The target is an ArsR family transcriptional regulator from a Clostridiales bacterium. Its binding site combines helices, strands and a short loop, and the binder is an antibody Fv.

Target sequence: MNKQYGNYAKIFKALSDPKRVRIVDLLSCGEMCGCVLLKCFEVTQPTLAHDMKVLTEAGVVTSRREGKRTLYSLNMKTLEDIRKHIDEIQRNNADKSHR

Starting design: VH: QVQLQESGPGLVAPSQSLSITCTVSGFSVSSYAINWVRQPPGKGLEWLGMIYKFDPTVYNSALKSRLSISKDNSKSQVFLKMNSLHTDDTARYYCARFAGYGMDYWGQGTTVTVSS VL: DIVLTQSPASLSASVGETVTITCRASGNVNNKLAWYQQKQGKSPQLLVYYSDRLADGVPSRFSGSGSGTQYSLKINSLQPDDFGSYYCQHPLYYKTFGGGTKLEIK

Here is the predicted structure of the unmutated complex.
Amino acid sequence: MNKQYGNYAKIFKALSDPKRVRIVDLLSCGEMCGCVLLKCFEVTQPTLAHDMKVLTEAGVVTSRREGKRTLYSLNMKTLEDIRKHIDEIQRNNADKSHR
Amino acid sequence: QVQLQESGPGLVAPSQSLSITCTVSGFSVSSYAINWVRQPPGKGLEWLGMIYKFDPTVYNSALKSRLSISKDNSKSQVFLKMNSLHTDDTARYYCARFAGYGMDYWGQGTTVTVSS
Amino acid sequence: DIVLTQSPASLSASVGETVTITCRASGNVNNKLAWYQQKQGKSPQLLVYYSDRLADGVPSRFSGSGSGTQYSLKINSLQPDDFGSYYCQHPLYYKTFGGGTKLEIK
Repeated sequence: MNKQYGNYAKIFKALSDPKRVRIVDLLSCGEMCGCVLLKCFEVTQPTLAHDMKVLTEAGVVTSRREGKRTLYSLNMKTLEDIRKHIDEIQRNNADKSHR
Repeated sequence: QVQLQESGPGLVAPSQSLSITCTVSGFSVSSYAINWVRQPPGKGLEWLGMIYKFDPTVYNSALKSRLSISKDNSKSQVFLKMNSLHTDDTARYYCARFAGYGMDYWGQGTTVTVSS
Repeated sequence: DIVLTQSPASLSASVGETVTITCRASGNVNNKLAWYQQKQGKSPQLLVYYSDRLADGVPSRFSGSGSGTQYSLKINSLQPDDFGSYYCQHPLYYKTFGGGTKLEIK
């Protein structure tokens, strides 16, 4: 069994929710406090904690503690790996379409 | 071309409020965070705050009570307001685009003098 | 709250010399450190991000290094256009700047 495809599947599953996609998009602006994320999405703490756990376990988001705050950032390496994989799929298909 | 340009009042009296407008082009303020930074004459850079693409803000903790950052996406403008001005607020004020790990484009800055 | 301490506050050097400017953080910043150059009368410009990555268009005679709490900007073979002020920054949640280093021609 190829672990690489299992990892990709976990990442895509983490991004299969509209709210989690929007969280990732917001984090493209840089590191953000969980307290601010709560206000942006008007969700409860347990709902946000679940979403951030899903994103973190998939390696899409990283977190750190600063005092009482949890700060979240994108894991750009994970995102770049997925982008590269999609580019490879597209390149192979584009080569055939130019035949 | 990515550009940012600040426009402010020039001279303001103590105890009054400061309003500065950052007008951007070549990118959308709905896609990038914008920072405000100031520099008193002959001194270093001081970060004031940032507005994210979805409108949350974060401020320099020492200045938070006096600062407000807002924006108008349709006009490509970001606004800085600072209340209760003091002569120590005399500085050049910059807006800058945030690229996730650094401020990659800066405006030319606008000088604000707080004086009687 | 991370505090950045730059040293020296100022230095004089001649064209062709190599100089090193340091930035000490009050806590581990995990290579999340940027350097900016500000020429006299001009806006700051990003030189280095993520401690050692050069921004587009920055000459290779500039280099950043460091880890944890200690970071450096090195400028090899100083050119006339390199004189000015240099600032480090921890550009995460609170985007604290260091106090700056003024590099003057000797």

Residues are numbered sequentially along each chain, without an antibody numbering scheme. All structures and outcomes are computed predictions, not measurements.

At the start, heavy-chain A33, Y52, K53 and F98 surround target C29, and K53 also forms a salt bridge with target D25. Light-chain CDR3 lies against target E31 and M32. Each trial alters the best design so far, called the parent.

The first trial is heavy-chain Y101F + light-chain Y93L. Y101 has no stable contact, while Y93 hydrogen-bonds to target E31 through the backbone and packs against M32, C33 and L71. Judged against the parent, the variant's predicted hold is looser. No reliable bound arrangement emerges, so neither substitution can be singled out.

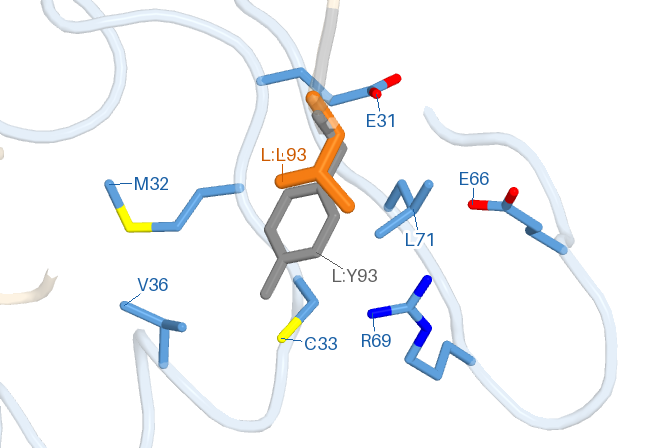
Light-chain Y93L near target E31, M32 and L71, with the old side chain gray, the new one orange and target residues blue. Each close-up shows one of several predicted models, with close polar atoms joined by dashes; only those that persist from model to model count as bonds in the text.

Trial 2 combines heavy-chain F54D + Y101F. F54 rests on target L26, and Y101 has no regular partner. As modeled, the pair appears to leave binding about the same, and the parent stays. D54 keeps the L26 contact and forms a salt bridge with target R22, while F101 finds no partner. The new charge pair may only repay the loss of the ring and the cost of stripping water from a carboxylate.

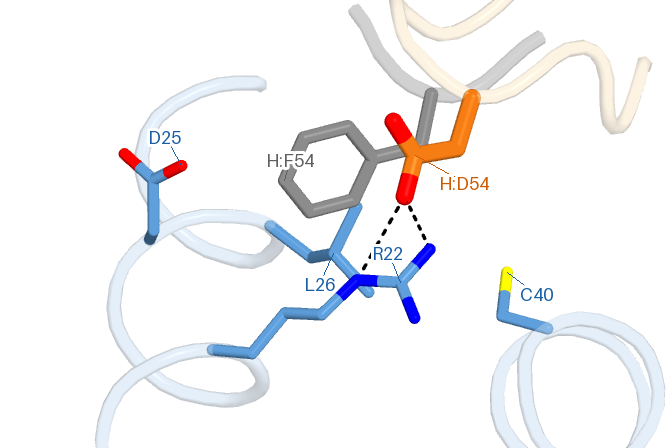
Heavy-chain F54D with target R22, D25 and L26.

Trial 3 makes heavy-chain V29L + F98Y. V29 has no consistent target contact, whereas F98 lies against target C29. Carrying both, the binder is predicted to be impaired relative to the parent. Its position on the target is uncertain, and contacts offer no explanation.

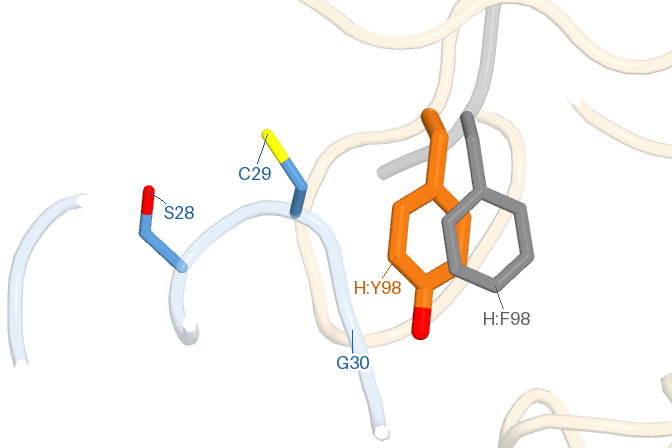
Heavy-chain F98Y with target S28, C29 and G30.

Trial 4 pairs heavy-chain F54D + light-chain Y94P, replacing rings that touch target L26 and R69, respectively. This variant is expected to be a much weaker binder, and it cannot be placed with confidence. Since D54 was tolerated in trial 2, suspicion falls on proline, which restricts the backbone and may distort light-chain CDR3.

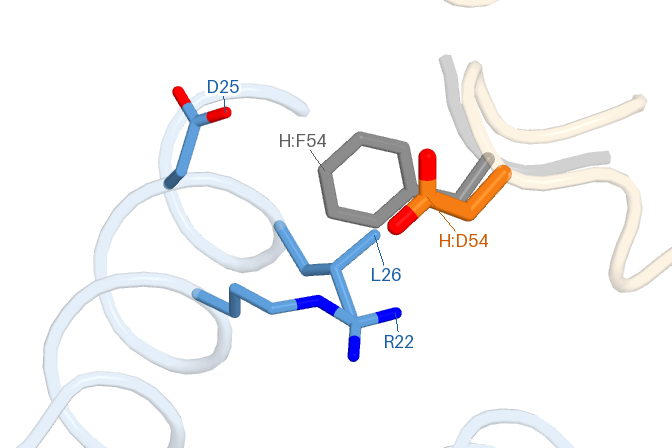
Heavy-chain F54D beside target R22, D25 and L26.

Trial 5 is heavy-chain Y52D + light-chain Y93H. Y52 covers target L26, C29 and M32 and hydrogen-bonds to the E31 backbone, and Y93 meets the same loop. The predicted hold is far looser, with no dependable bound structure. Aspartate plausibly fits poorly on a nonpolar patch beside a glutamate, although histidine may share the blame.

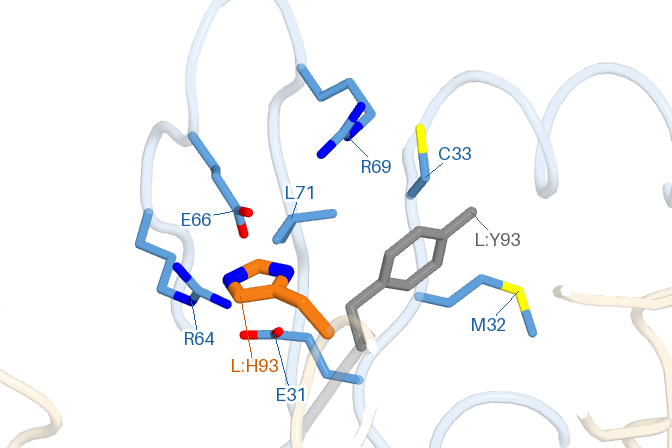
Light-chain Y93H near target E31, M32 and L71, with the variant laid onto the parent's pose.

Trial 6 introduces heavy-chain F98P + light-chain L92K, where the old residues pack against target C29 and E31, respectively. In the model, binding appears severely impaired, and no convincing complex forms. Proline may reshape heavy-chain CDR3, and lysine, though opposite in charge to E31, could be repelled by nearby target R64.

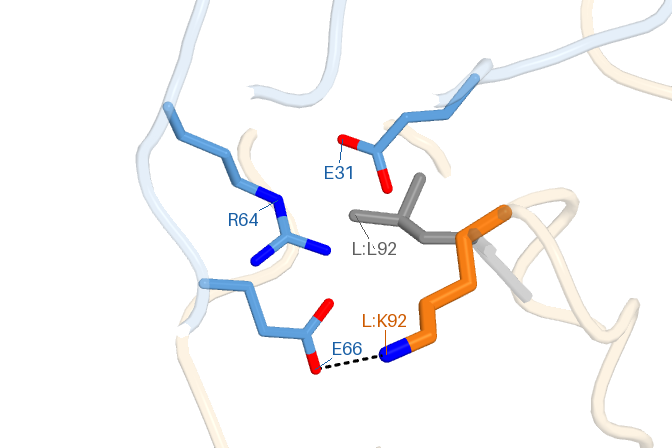
Light-chain L92K with target E31, R64 and E66.

Trial 7 tests heavy-chain Y52W + F54Y. Both old rings touch target L26, and Y52 also contacts C29, E31 and M32. Carrying this pair, the binder is greatly impaired in predicted binding, and its placement is unresolved. Aromatic character alone seems insufficient, perhaps because tryptophan is bulkier and lacks tyrosine's hydroxyl.

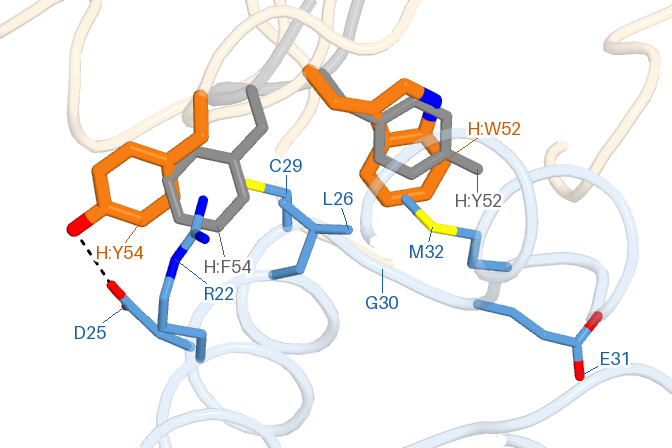
Heavy-chain Y52W + F54Y with target L26, C29, E31 and M32.

Trial 8 combines heavy-chain F54D + G100L. F54 lies on target L26, and G100 just grazes S28 and G30. The variant is predicted to be a stronger binder and becomes the parent. D54 again pairs with target R22, and heavy-chain M50, Y52 and K53 gain packing against target C29, V36 and L26, respectively. L100 has no lasting contact. Comparison with trial 2 suggests that it helps indirectly, perhaps by limiting the loop flexibility that glycine allows.

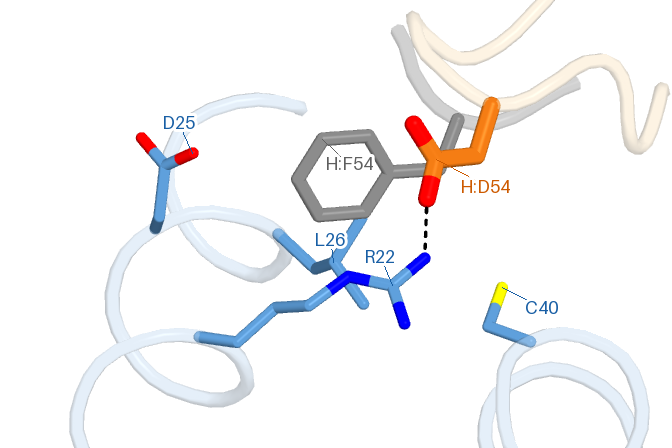
Heavy-chain F54D near target R22, L26 and C40.

Trial 9 makes heavy-chain Y52V + light-chain Y50R. In the new parent, Y52 packs against target C29, M32 and V36 and bonds to the E31 backbone, while Y50 touches target M76. The modeled hold is much looser, and no trustworthy pose results. Valine probably cannot span tyrosine's patch, and arginine brings charge to a nonpolar contact.

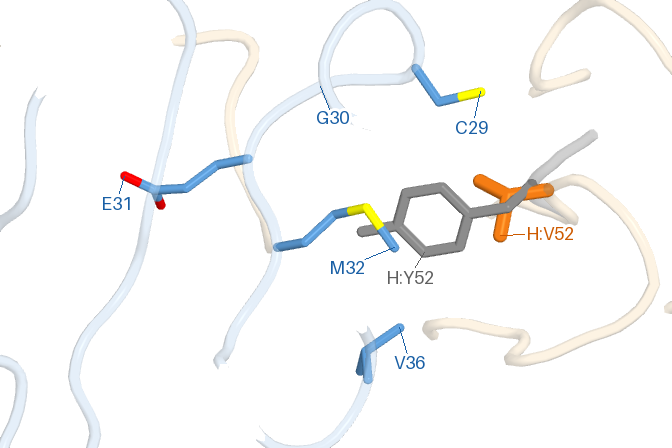
Heavy-chain Y52V near target C29, E31, M32 and V36, superimposed on the parent's pose.

Trial 10 is heavy-chain Y52M + Y101I. Y52 sits as just described. Y101 now hydrogen-bonds to the backbones of target L27 and L74 and packs against G30, S73, L74 and M76. The modeled pair appears to impair binding heavily, leaving the bound arrangement undetermined. Both replacements are hydrophobic, but neither offers a flat ring or a hydroxyl, which may explain the loss.

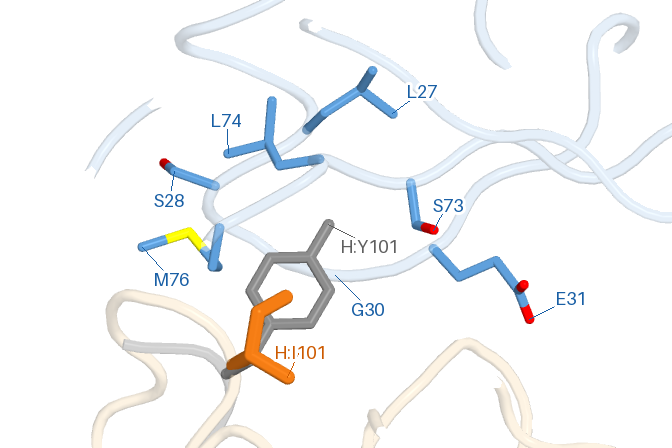
Heavy-chain Y101I with target L27, S73, L74 and M76.

Trial 11 pairs heavy-chain Y101I + light-chain Y94V. Y101 has those same contacts, while Y94 only brushes target E66 and R69. Relative to the parent, predicted binding is impaired. Neither new residue keeps a steady contact, and light-chain K32 loses hydrogen bonds to target T62 and S73. Heavy-chain L100 gains packing on target S28 and M76, apparently too little to compensate. Short, branched isoleucine may lack the reach of a ring.

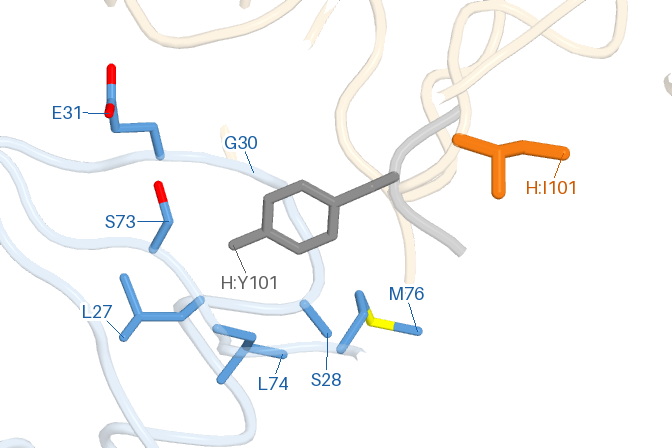
Heavy-chain Y101I beside target G30, L74 and M76.

Trial 12 introduces heavy-chain P56A + F98G. P56 rests against target V36 and C40, and F98 against C29 and G30. The variant is expected to be a weaker binder. A56 scarcely reaches its partners, G98 has none, and heavy-chain M50 and Y101 lose contacts too. Shrinking both side chains probably leaves gaps and may loosen their neighbors.

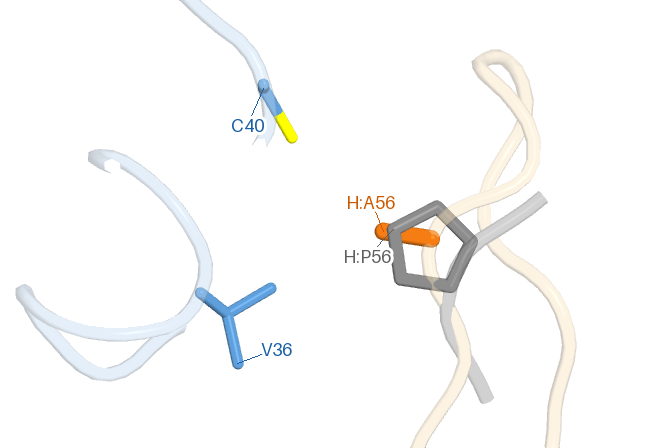
Heavy-chain P56A with target V36 and C40.

Trial 13 tests heavy-chain Y52D + light-chain L92N. Y52 covers target C29, M32 and V36, and both old residues contact E31. The predicted hold is far looser, without a well-defined complex. Every replacement of Y52 has accompanied a large loss, which suggests a need for tyrosine, although none is tested alone.

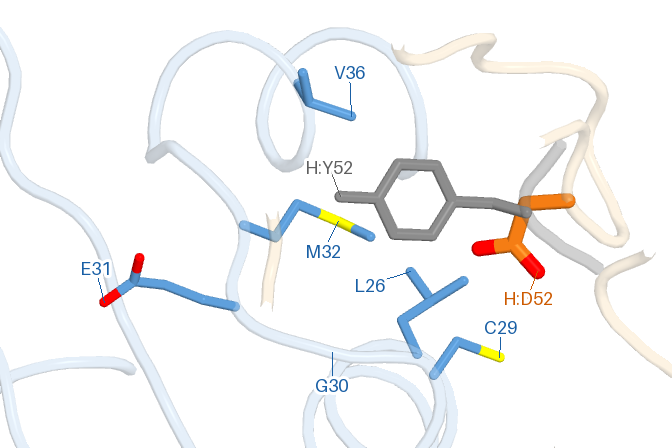
Heavy-chain Y52D with target C29, E31, M32 and V36.

Trial 14 makes light-chain P91L + Y93L. P91 has no persistent target contact. Y93 packs against target E31, M32 and L71 and makes the backbone hydrogen bond to E31. As modeled, the pair appears to enhance binding greatly, and the variant becomes the parent. L93 keeps that bond and the packing on E31 and L71, L91 stays off the target, and a few heavy-chain contacts disappear. The contacts therefore do not explain the gain. Removing proline may let the loop settle differently, which could be why Y93L fares better here than in trial 1.

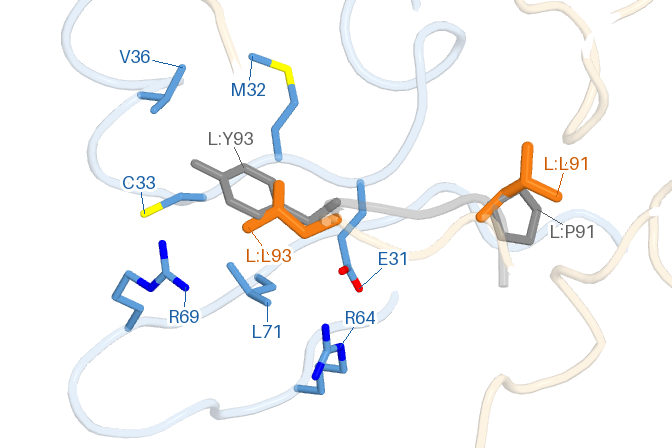
Light-chain P91L + Y93L with target E31, M32 and L71.

Trial 15 combines heavy-chain L100I + light-chain L92D. L100 lightly touches target M76, and L92 packs against target E31. Carrying these, the binder is impaired in predicted binding. I100 remains marginal at M76. D92 forms a salt bridge with target R64 but sits close to the negative E31, while light-chain K32 pairs with E31 and approaches the positive R64. Each new attraction comes with a repulsion, which probably undercuts it.

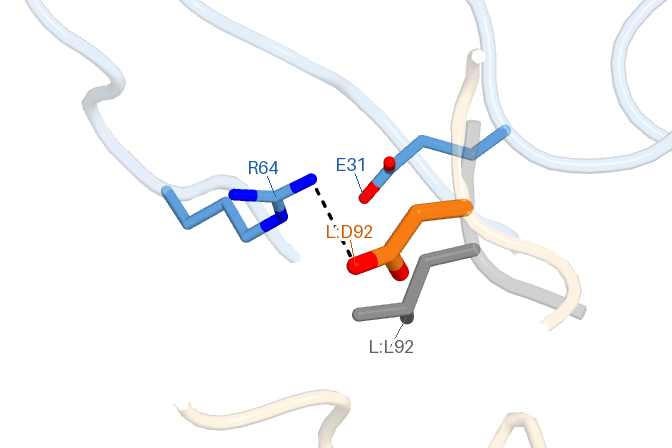
Light-chain L92D with target E31 and R64.

Trial 16 is heavy-chain F98Y + Y101F. F98 packs against target C29 and G30, while Y101 now only skims S73, L74 and M76. The variant is predicted to be a stronger binder and becomes the parent. Y98 extends its contact to target S28, F101 settles against M76, and heavy-chain L100 packs against L74 and M76. A more nonpolar cover for this patch may help. Both substitutions appeared earlier in pairs that brought no gain, so their value seems to depend on context.

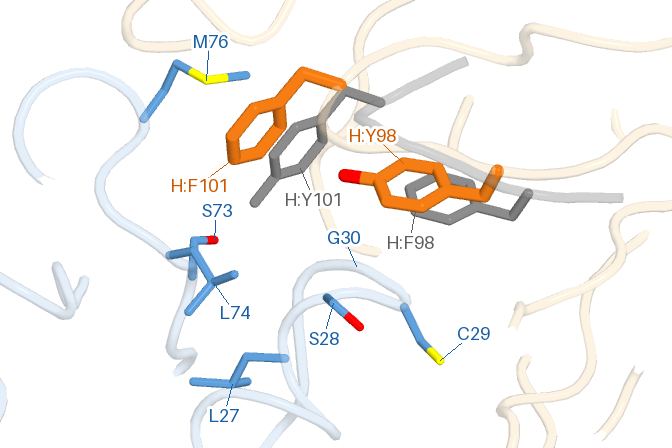
Heavy-chain F98Y + Y101F with target S28, C29, L74 and M76.

This is the best design overall, with a confidently modeled interface and far better predicted binding than the start. It carries heavy-chain F54D + F98Y + G100L + Y101F and light-chain P91L + Y93L.

Final design: VH: QVQLQESGPGLVAPSQSLSITCTVSGFSVSSYAINWVRQPPGKGLEWLGMIYKDDPTVYNSALKSRLSISKDNSKSQVFLKMNSLHTDDTARYYCARYALFGMDYWGQGTTVTVSS VL: DIVLTQSPASLSASVGETVTITCRASGNVNNKLAWYQQKQGKSPQLLVYYSDRLADGVPSRFSGSGSGTQYSLKINSLQPDDFGSYYCQHLLLYKTFGGGTKLEIK

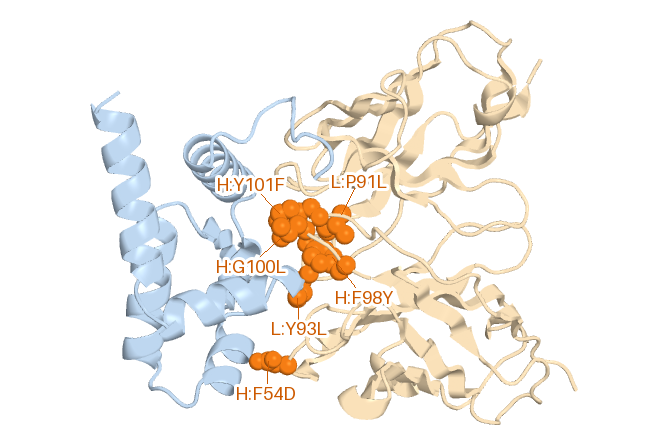
The final complex, with the target pale blue, the binder pale orange and side chains that differ from the start as orange spheres.

The predictions favor a binder that encloses the target loop around C29, with tyrosine at heavy-chain 52 and an aromatic ring, preferably tyrosine in the final setting, at heavy-chain 98. Heavy-chain K53 and D54 complement target D25 and R22, and P56 covers V36 and C40. Target M76 suits nonpolar and aromatic partners, here heavy-chain L100 and F101 and light-chain Y49 and Y50, while light-chain R53 pairs with target E80. In light-chain CDR3, leucines at 91 to 93 are favored together, with the backbone bond to E31 preserved.

The predictions disfavor replacing heavy-chain Y52, shrinking heavy-chain 56, 98 or 101 to small or branched side chains, adding proline to either CDR3, and placing a charge at light-chain 92 between target E31 and R64. Because every substitution comes in a pair, these preferences are firmer for combinations than for single residues.